# Side-chain swaps in a nanobody against a DUF1492 domain-containing protein

The target, a DUF1492 domain-containing protein: MSEDKFQENKKFLKRYKPFLRQLKRLEERLYQLDDRIESTHSARITGMPGGGIPRGLNDELGQREELEQRINNLLMESRTIKHEILSTLDHLDNPNQANVLELFFINDMDLYTISENLDYSFRQANRLYKEGILNVIPMS

The starting nanobody, numbered sequentially along its chain: EVQLVESGGGLVQPGRSLTLSCAASGFSIIFAEMGWYRQAPGKQRELVAAIFVDEIEYADSVKGRFTISRDNAKNSIYLQMNSLRPEDTALYYCAASYVPTDELYWGQGTQVTVSS

Co-folded model of the target and the binder:
């Protein structure tokens, strides 16, 4: 019972961090795409018919628009998930547990750093983390 | 290094317009909630306008007069301030809440003074 609840609650709380990591990967892809666009624009493809924007640049501008749309969709979804988790944490009776869980699952801070920031021993921070996860009641 | 650099402030007469700009570096503004805040002497800093994806919010005191906009290609946001009033006099700050790390960044501010 408690172990199953703990693992389910942990899975619920872990839903936000993957979005952050995916967003960071997409930011790197956007940087790389913008660098390619600048290089393509500067180099100009010799012999392209029709003038105007080189064909390679036109394809890459289209890719940029698609990447921006994907980023926007993920940002909106991540905000929804973040709000669900934060609302759930606001219902915890112990505010110290809520603080530790927020720093860990929302701010992506490790327990050692959390213990230093909140002036806890690592053992105290780890206890608050584990007890906090057990006490979460996910909102449906 | 993250930087937010505001520009476009100045002294203007009531009823006139100004455009503020904020150029961001060190991150892409696409990944942030971007906003304008202001602080008048002796008052607390207050939200003026914010933009996140296509979602825009304005303070009641500026609705219909101010417009926030974003240019992702220039990594910049703007605040078009129309029908300026003396009570709009303040130091205007650009702010960014960067989603991937949940960090909050501030610019140094640009002064807007509205007087006769």

All structures and binding outcomes here were computed rather than measured.

1. Tyr98Pro with Asp102Asn likely disfavored complex formation, so the starting nanobody remained the working design. In CDR3, proline lost the tyrosine's hydrogen bond and packing with target Glu27. Asparagine traded a salt bridge to target Lys82 for hydrogen bonds to that lysine and target Tyr16. The binder's Ser28 and Pro100 also lost contacts, suggesting a wider disturbance.

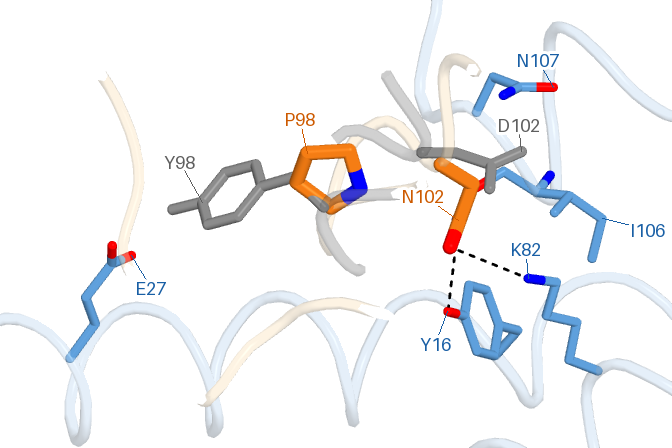
Tyr98Pro and Asp102Asn, with old side chains in gray, new ones in orange, and target residues including Tyr16, Glu27 and Lys82 in blue. These views use one predicted model apiece and draw its polar contacts as dashes; only those that persist from model to model count as bonds in the text.

2. Due to Phe27Pro and Phe52Leu, the predicted interaction was badly undermined. In CDR1, Phe27 had only grazed target Glu27, while Phe52 in CDR2 had rested against target Leu75, Met76 and Arg79. The mutant could not be placed reliably. Leucine may have covered that patch less well than a ring, or proline may have distorted CDR1.

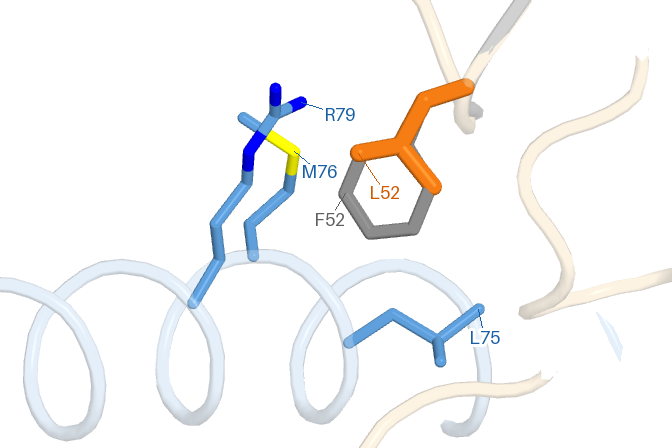
Phe52Leu, overlaid on the working design's pose, beside target Leu75, Met76 and Arg79.

3. Ile30Leu plus Phe52Met sharply weakened predicted affinity. Ile30 in CDR1 had made only glancing contacts, including with target Glu68 and Ile71, and the mutant had no dependable binding geometry. Both swaps preserved hydrophobicity, so shape probably mattered at one or both sites.

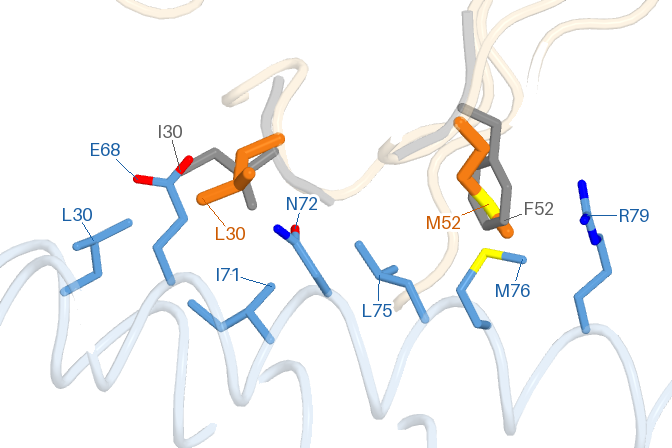
Ile30Leu and Phe52Met among target residues including Glu68, Ile71, Leu75, Met76 and Arg79.

4. In the Phe52Met and Tyr98Gly mutant, modelled recognition of the target was far poorer than in the working design. It lacked both the ring that had lain against target Leu75, Met76 and Arg79 and the phenol that had hydrogen-bonded to target Glu27. No convincing complex emerged, perhaps because flexible residues had replaced rigid aromatic surfaces.

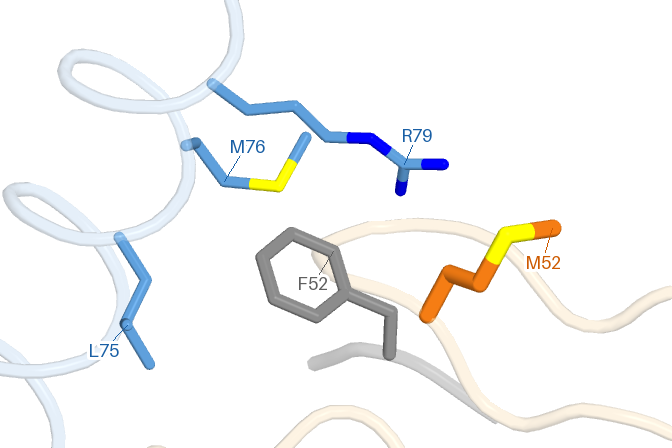
Phe52Met, superimposed on the working design's pose, with target Leu75, Met76 and Arg79.

5. The Pro100Asp and Asp102Ser mutant showed greatly reduced predicted binding. In CDR3, Pro100 had leaned on target Lys24, and Asp102 had paired with target Lys82. The new arrangement was uncertain, but serine cannot form a salt bridge, and a carboxylate at position 100 may have been unwelcome near target Leu20 and Leu23.

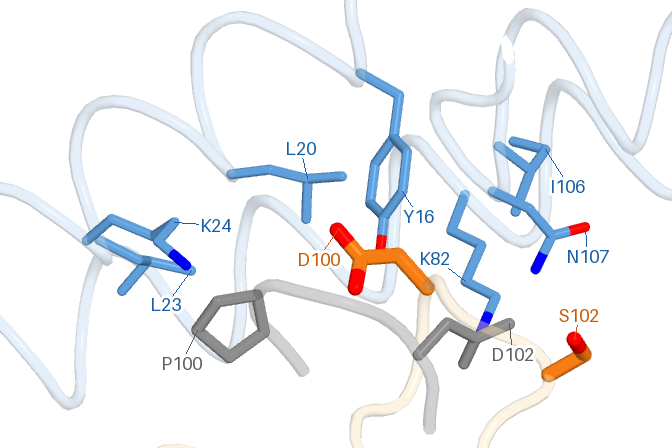
Pro100Asp and Asp102Ser, overlaid on the working design's pose, near target Leu20, Leu23, Lys24 and Lys82.

6. Phe31Leu with Asp54Thr likely favored complex formation, and this mutant became the working design. In CDR1, leucine kept the ring's contacts with target Leu23 and Glu27 but gave up Leu26 and Ile71. Position 54 in CDR2 had no steady contact before or after. Binder Ser28 gained packing against target Glu27, while binder Phe52 lost touch with target Met76. These contacts did not readily explain the gain, and neither swap was tested alone.

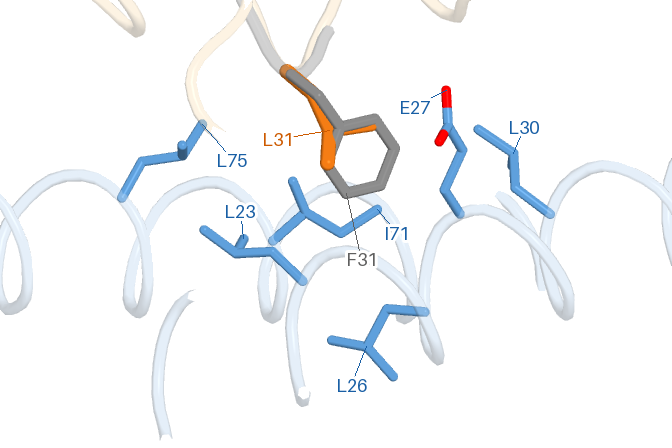
Phe31Leu beside target Leu23, Leu26, Glu27 and Ile71.

7. Due to Glu55Gln and Tyr98Asp, the modelled interaction was severely undermined. Glutamine removed the CDR2 charge that had formed a salt bridge with target Arg79. Aspartate put a negative charge where tyrosine had hydrogen-bonded to the acidic target Glu27. Lost attraction and new repulsion were both plausible, though there was no trustworthy structure to check.

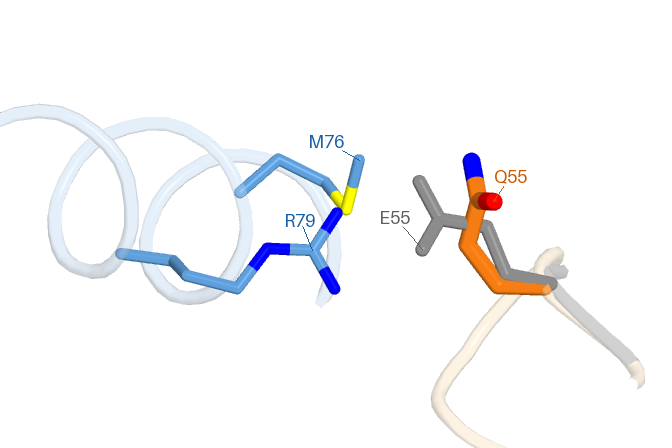
Glu55Gln, laid over the working design's pose, with target Met76 and Arg79.

8. Ser28Gly plus Tyr98Trp greatly weakened expected affinity, leaving the nanobody's placement unresolved. Both original residues had hydrogen-bonded to target Glu27, with Ser28 in CDR1 using its backbone. Glycine could in principle keep that bond but may have loosened the loop. Tryptophan, although aromatic, is bulkier than tyrosine and lacks its hydroxyl.

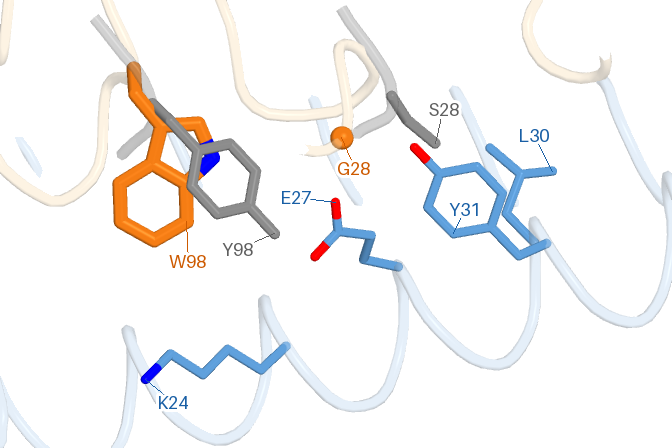
Ser28Gly and Tyr98Trp with target Lys24, Glu27, Leu30 and Tyr31.

9. In the Phe52Trp and Val53His mutant, predicted recognition fell far below that of the working design. Phe52 had sat against target Leu75 and Arg79, and its CDR2 neighbor Val53 against target Asn72, Leu75 and Met76. No reliable fit was found, possibly because the larger side chains crowded this helix or the polar histidine suited it poorly.

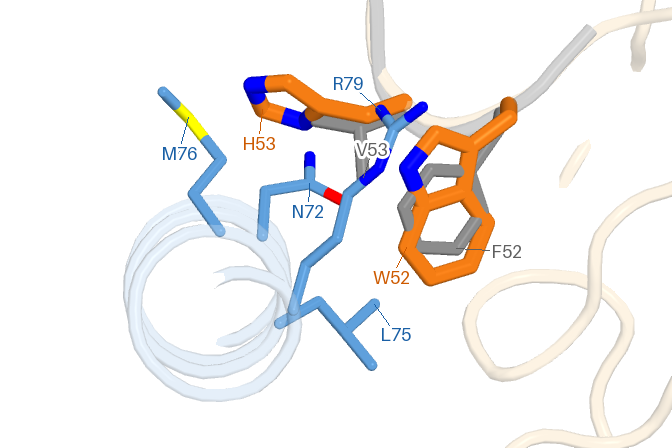
Phe52Trp and Val53His beside target Asn72, Leu75, Met76 and Arg79.

10. The Ile30Glu and Val53Leu mutant showed much lower computed binding, with no well-defined complex. In the working design, Ile30 nestled against target Glu68 and Ile71, so glutamate would have faced a like charge and a hydrophobic side chain. Leucine may also have been too long for valine's place by target Asn72, Leu75 and Met76.

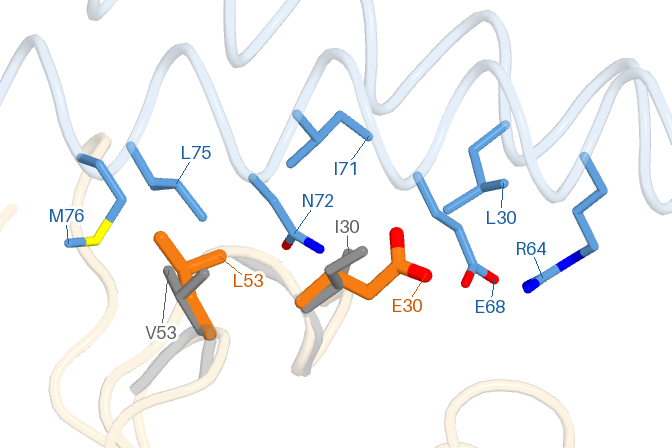
Ile30Glu and Val53Leu, overlaid on the working design's pose, near target Glu68, Ile71, Asn72, Leu75 and Met76.

11. Ser28Leu with Val53Ala likely favored complex formation, and both swaps joined the working design. Leucine lost serine's backbone hydrogen bond to target Glu27 but stayed against that residue and reached target Leu30 and Tyr31. Alanine kept valine's contacts with target Asn72, Leu75 and Met76. Nearby, binder Phe52 and Glu55 picked up target Met76, and binder Thr54 met target Asn72. Leucine plausibly buried more hydrophobic surface while alanine let CDR2 settle closer, though their contributions could not be separated.

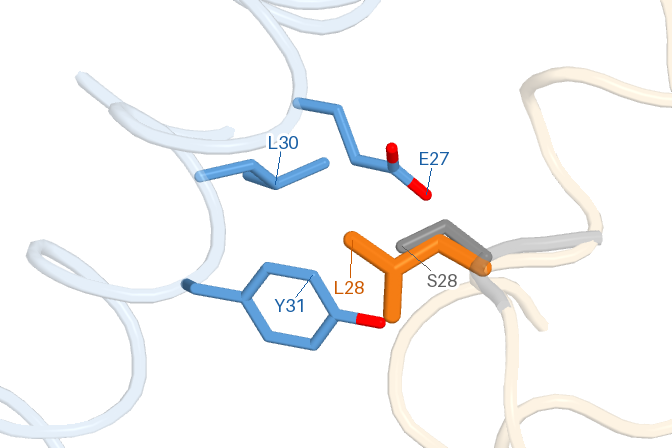
Ser28Leu with target Glu27, Leu30 and Tyr31.

12. Due to Phe52Asp and Val99Ile, the predicted interaction was heavily undermined, and no credible binding mode remained. Aspartate might have paired with target Arg79, but it could hardly replace the ring's hydrophobic contact with target Leu75 and Met76. In CDR3, isoleucine also added bulk where Val99 had already touched that same leucine.

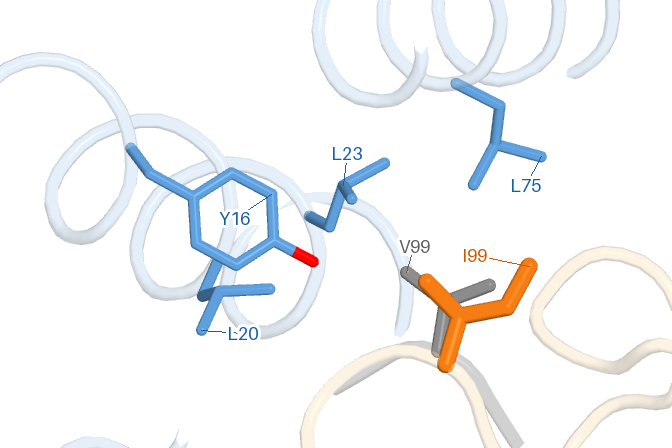
Val99Ile near target Tyr16, Leu20, Leu23 and Leu75.

13. Phe27Arg plus Tyr98Asp weakened predicted affinity. Arginine formed a salt bridge with target Glu27, which the phenylalanine had merely brushed. However, Asp98 made no lasting contact, forfeiting tyrosine's hydrogen bond and packing with that glutamate, and binder Leu28 slipped off it too. The new salt bridge apparently could not cover those losses.

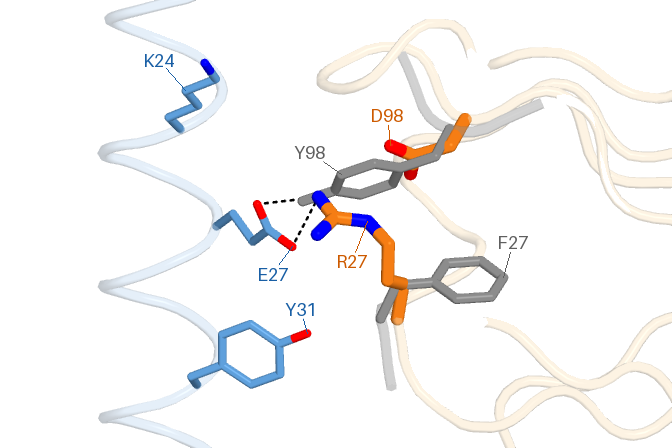
Phe27Arg and Tyr98Asp with target Lys24, Glu27 and Tyr31.

14. In the Ser97His and Glu103Arg mutant, modelled recognition was about equal to that of the working design, which was kept. Neither CDR3 position engaged the target consistently before or after, which probably explained why even a charge reversal made so little difference.

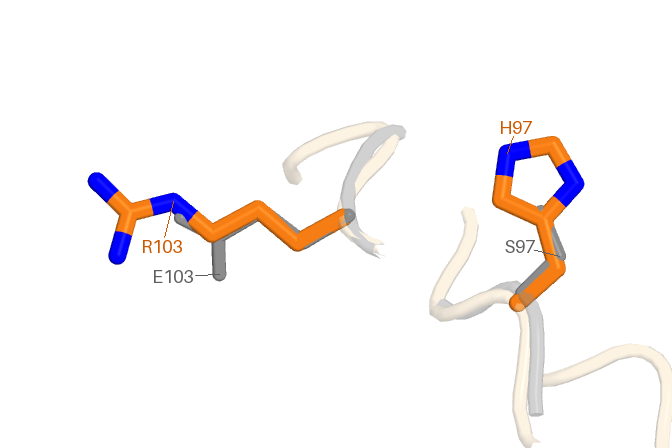
Ser97His and Glu103Arg, with no target residue near enough to draw.

15. The Ser97His and Pro100Leu mutant showed essentially unchanged predicted binding and was not carried forward. Histidine just skimmed target Lys82, while leucine kept proline's contact with target Lys24 and added Leu20 and Leu23. Binder Leu31 reached target Ile71, but binder Leu28 and Tyr98 lost their packing against target Glu27. The gains and losses may have cancelled.

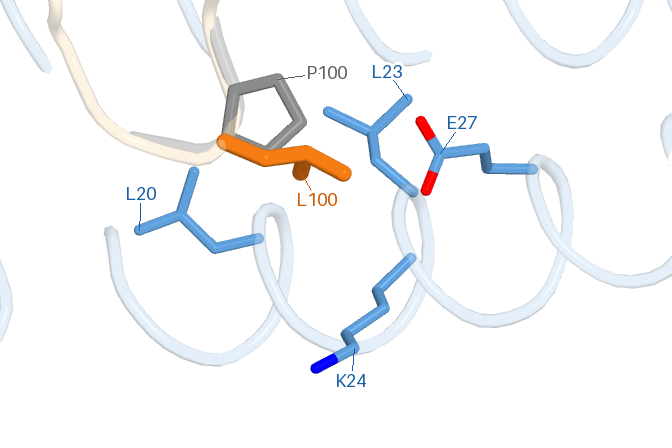
Pro100Leu beside target Leu20, Leu23, Lys24 and Glu27.

The best design was mutant 11, carrying Ser28Leu, Phe31Leu, Val53Ala and Asp54Thr. It was predicted to bind far better than the starting nanobody, with moderate confidence in its modelled interface.

Its sequence: EVQLVESGGGLVQPGRSLTLSCAASGFLIILAEMGWYRQAPGKQRELVAAIFATEIEYADSVKGRFTISRDNAKNSIYLQMNSLRPEDTALYYCAASYVPTDELYWGQGTQVTVSS

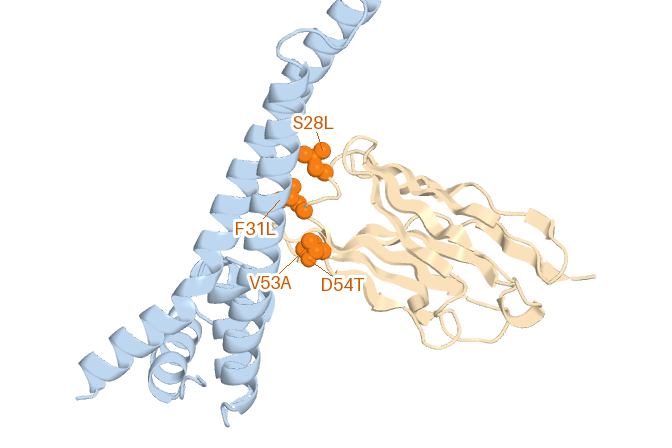
The final complex, with the target in pale blue, the nanobody in pale orange and the swapped side chains as orange spheres.

The predictions favored a binder that laid hydrophobic side chains along the target's helices and matched their charged residues with polar partners. In CDR1, that meant leucine at 28 against target Leu30 and Tyr31, isoleucine at 30 against target Ile71, and leucine at 31 against target Leu23. In CDR2, it meant phenylalanine at 52 and a small residue at 53 over target Leu75 and Met76, with threonine at 54 by target Asn72. In CDR3, Val99 met target Leu75, and position 100 accepted proline or leucine by target Lys24. The favored polar contacts ran from binder Tyr98, Glu55 and Asp102 to target Glu27, Arg79 and Lys82, respectively.

The predictions disfavored every mutant that replaced binder Phe52 or Tyr98, even with another aromatic. They also argued against enlarging binder position 53, placing acids at 30 or 100, and removing the charge at 55 or 102. Because the swaps always came in pairs, each of these single-position preferences remains an inference.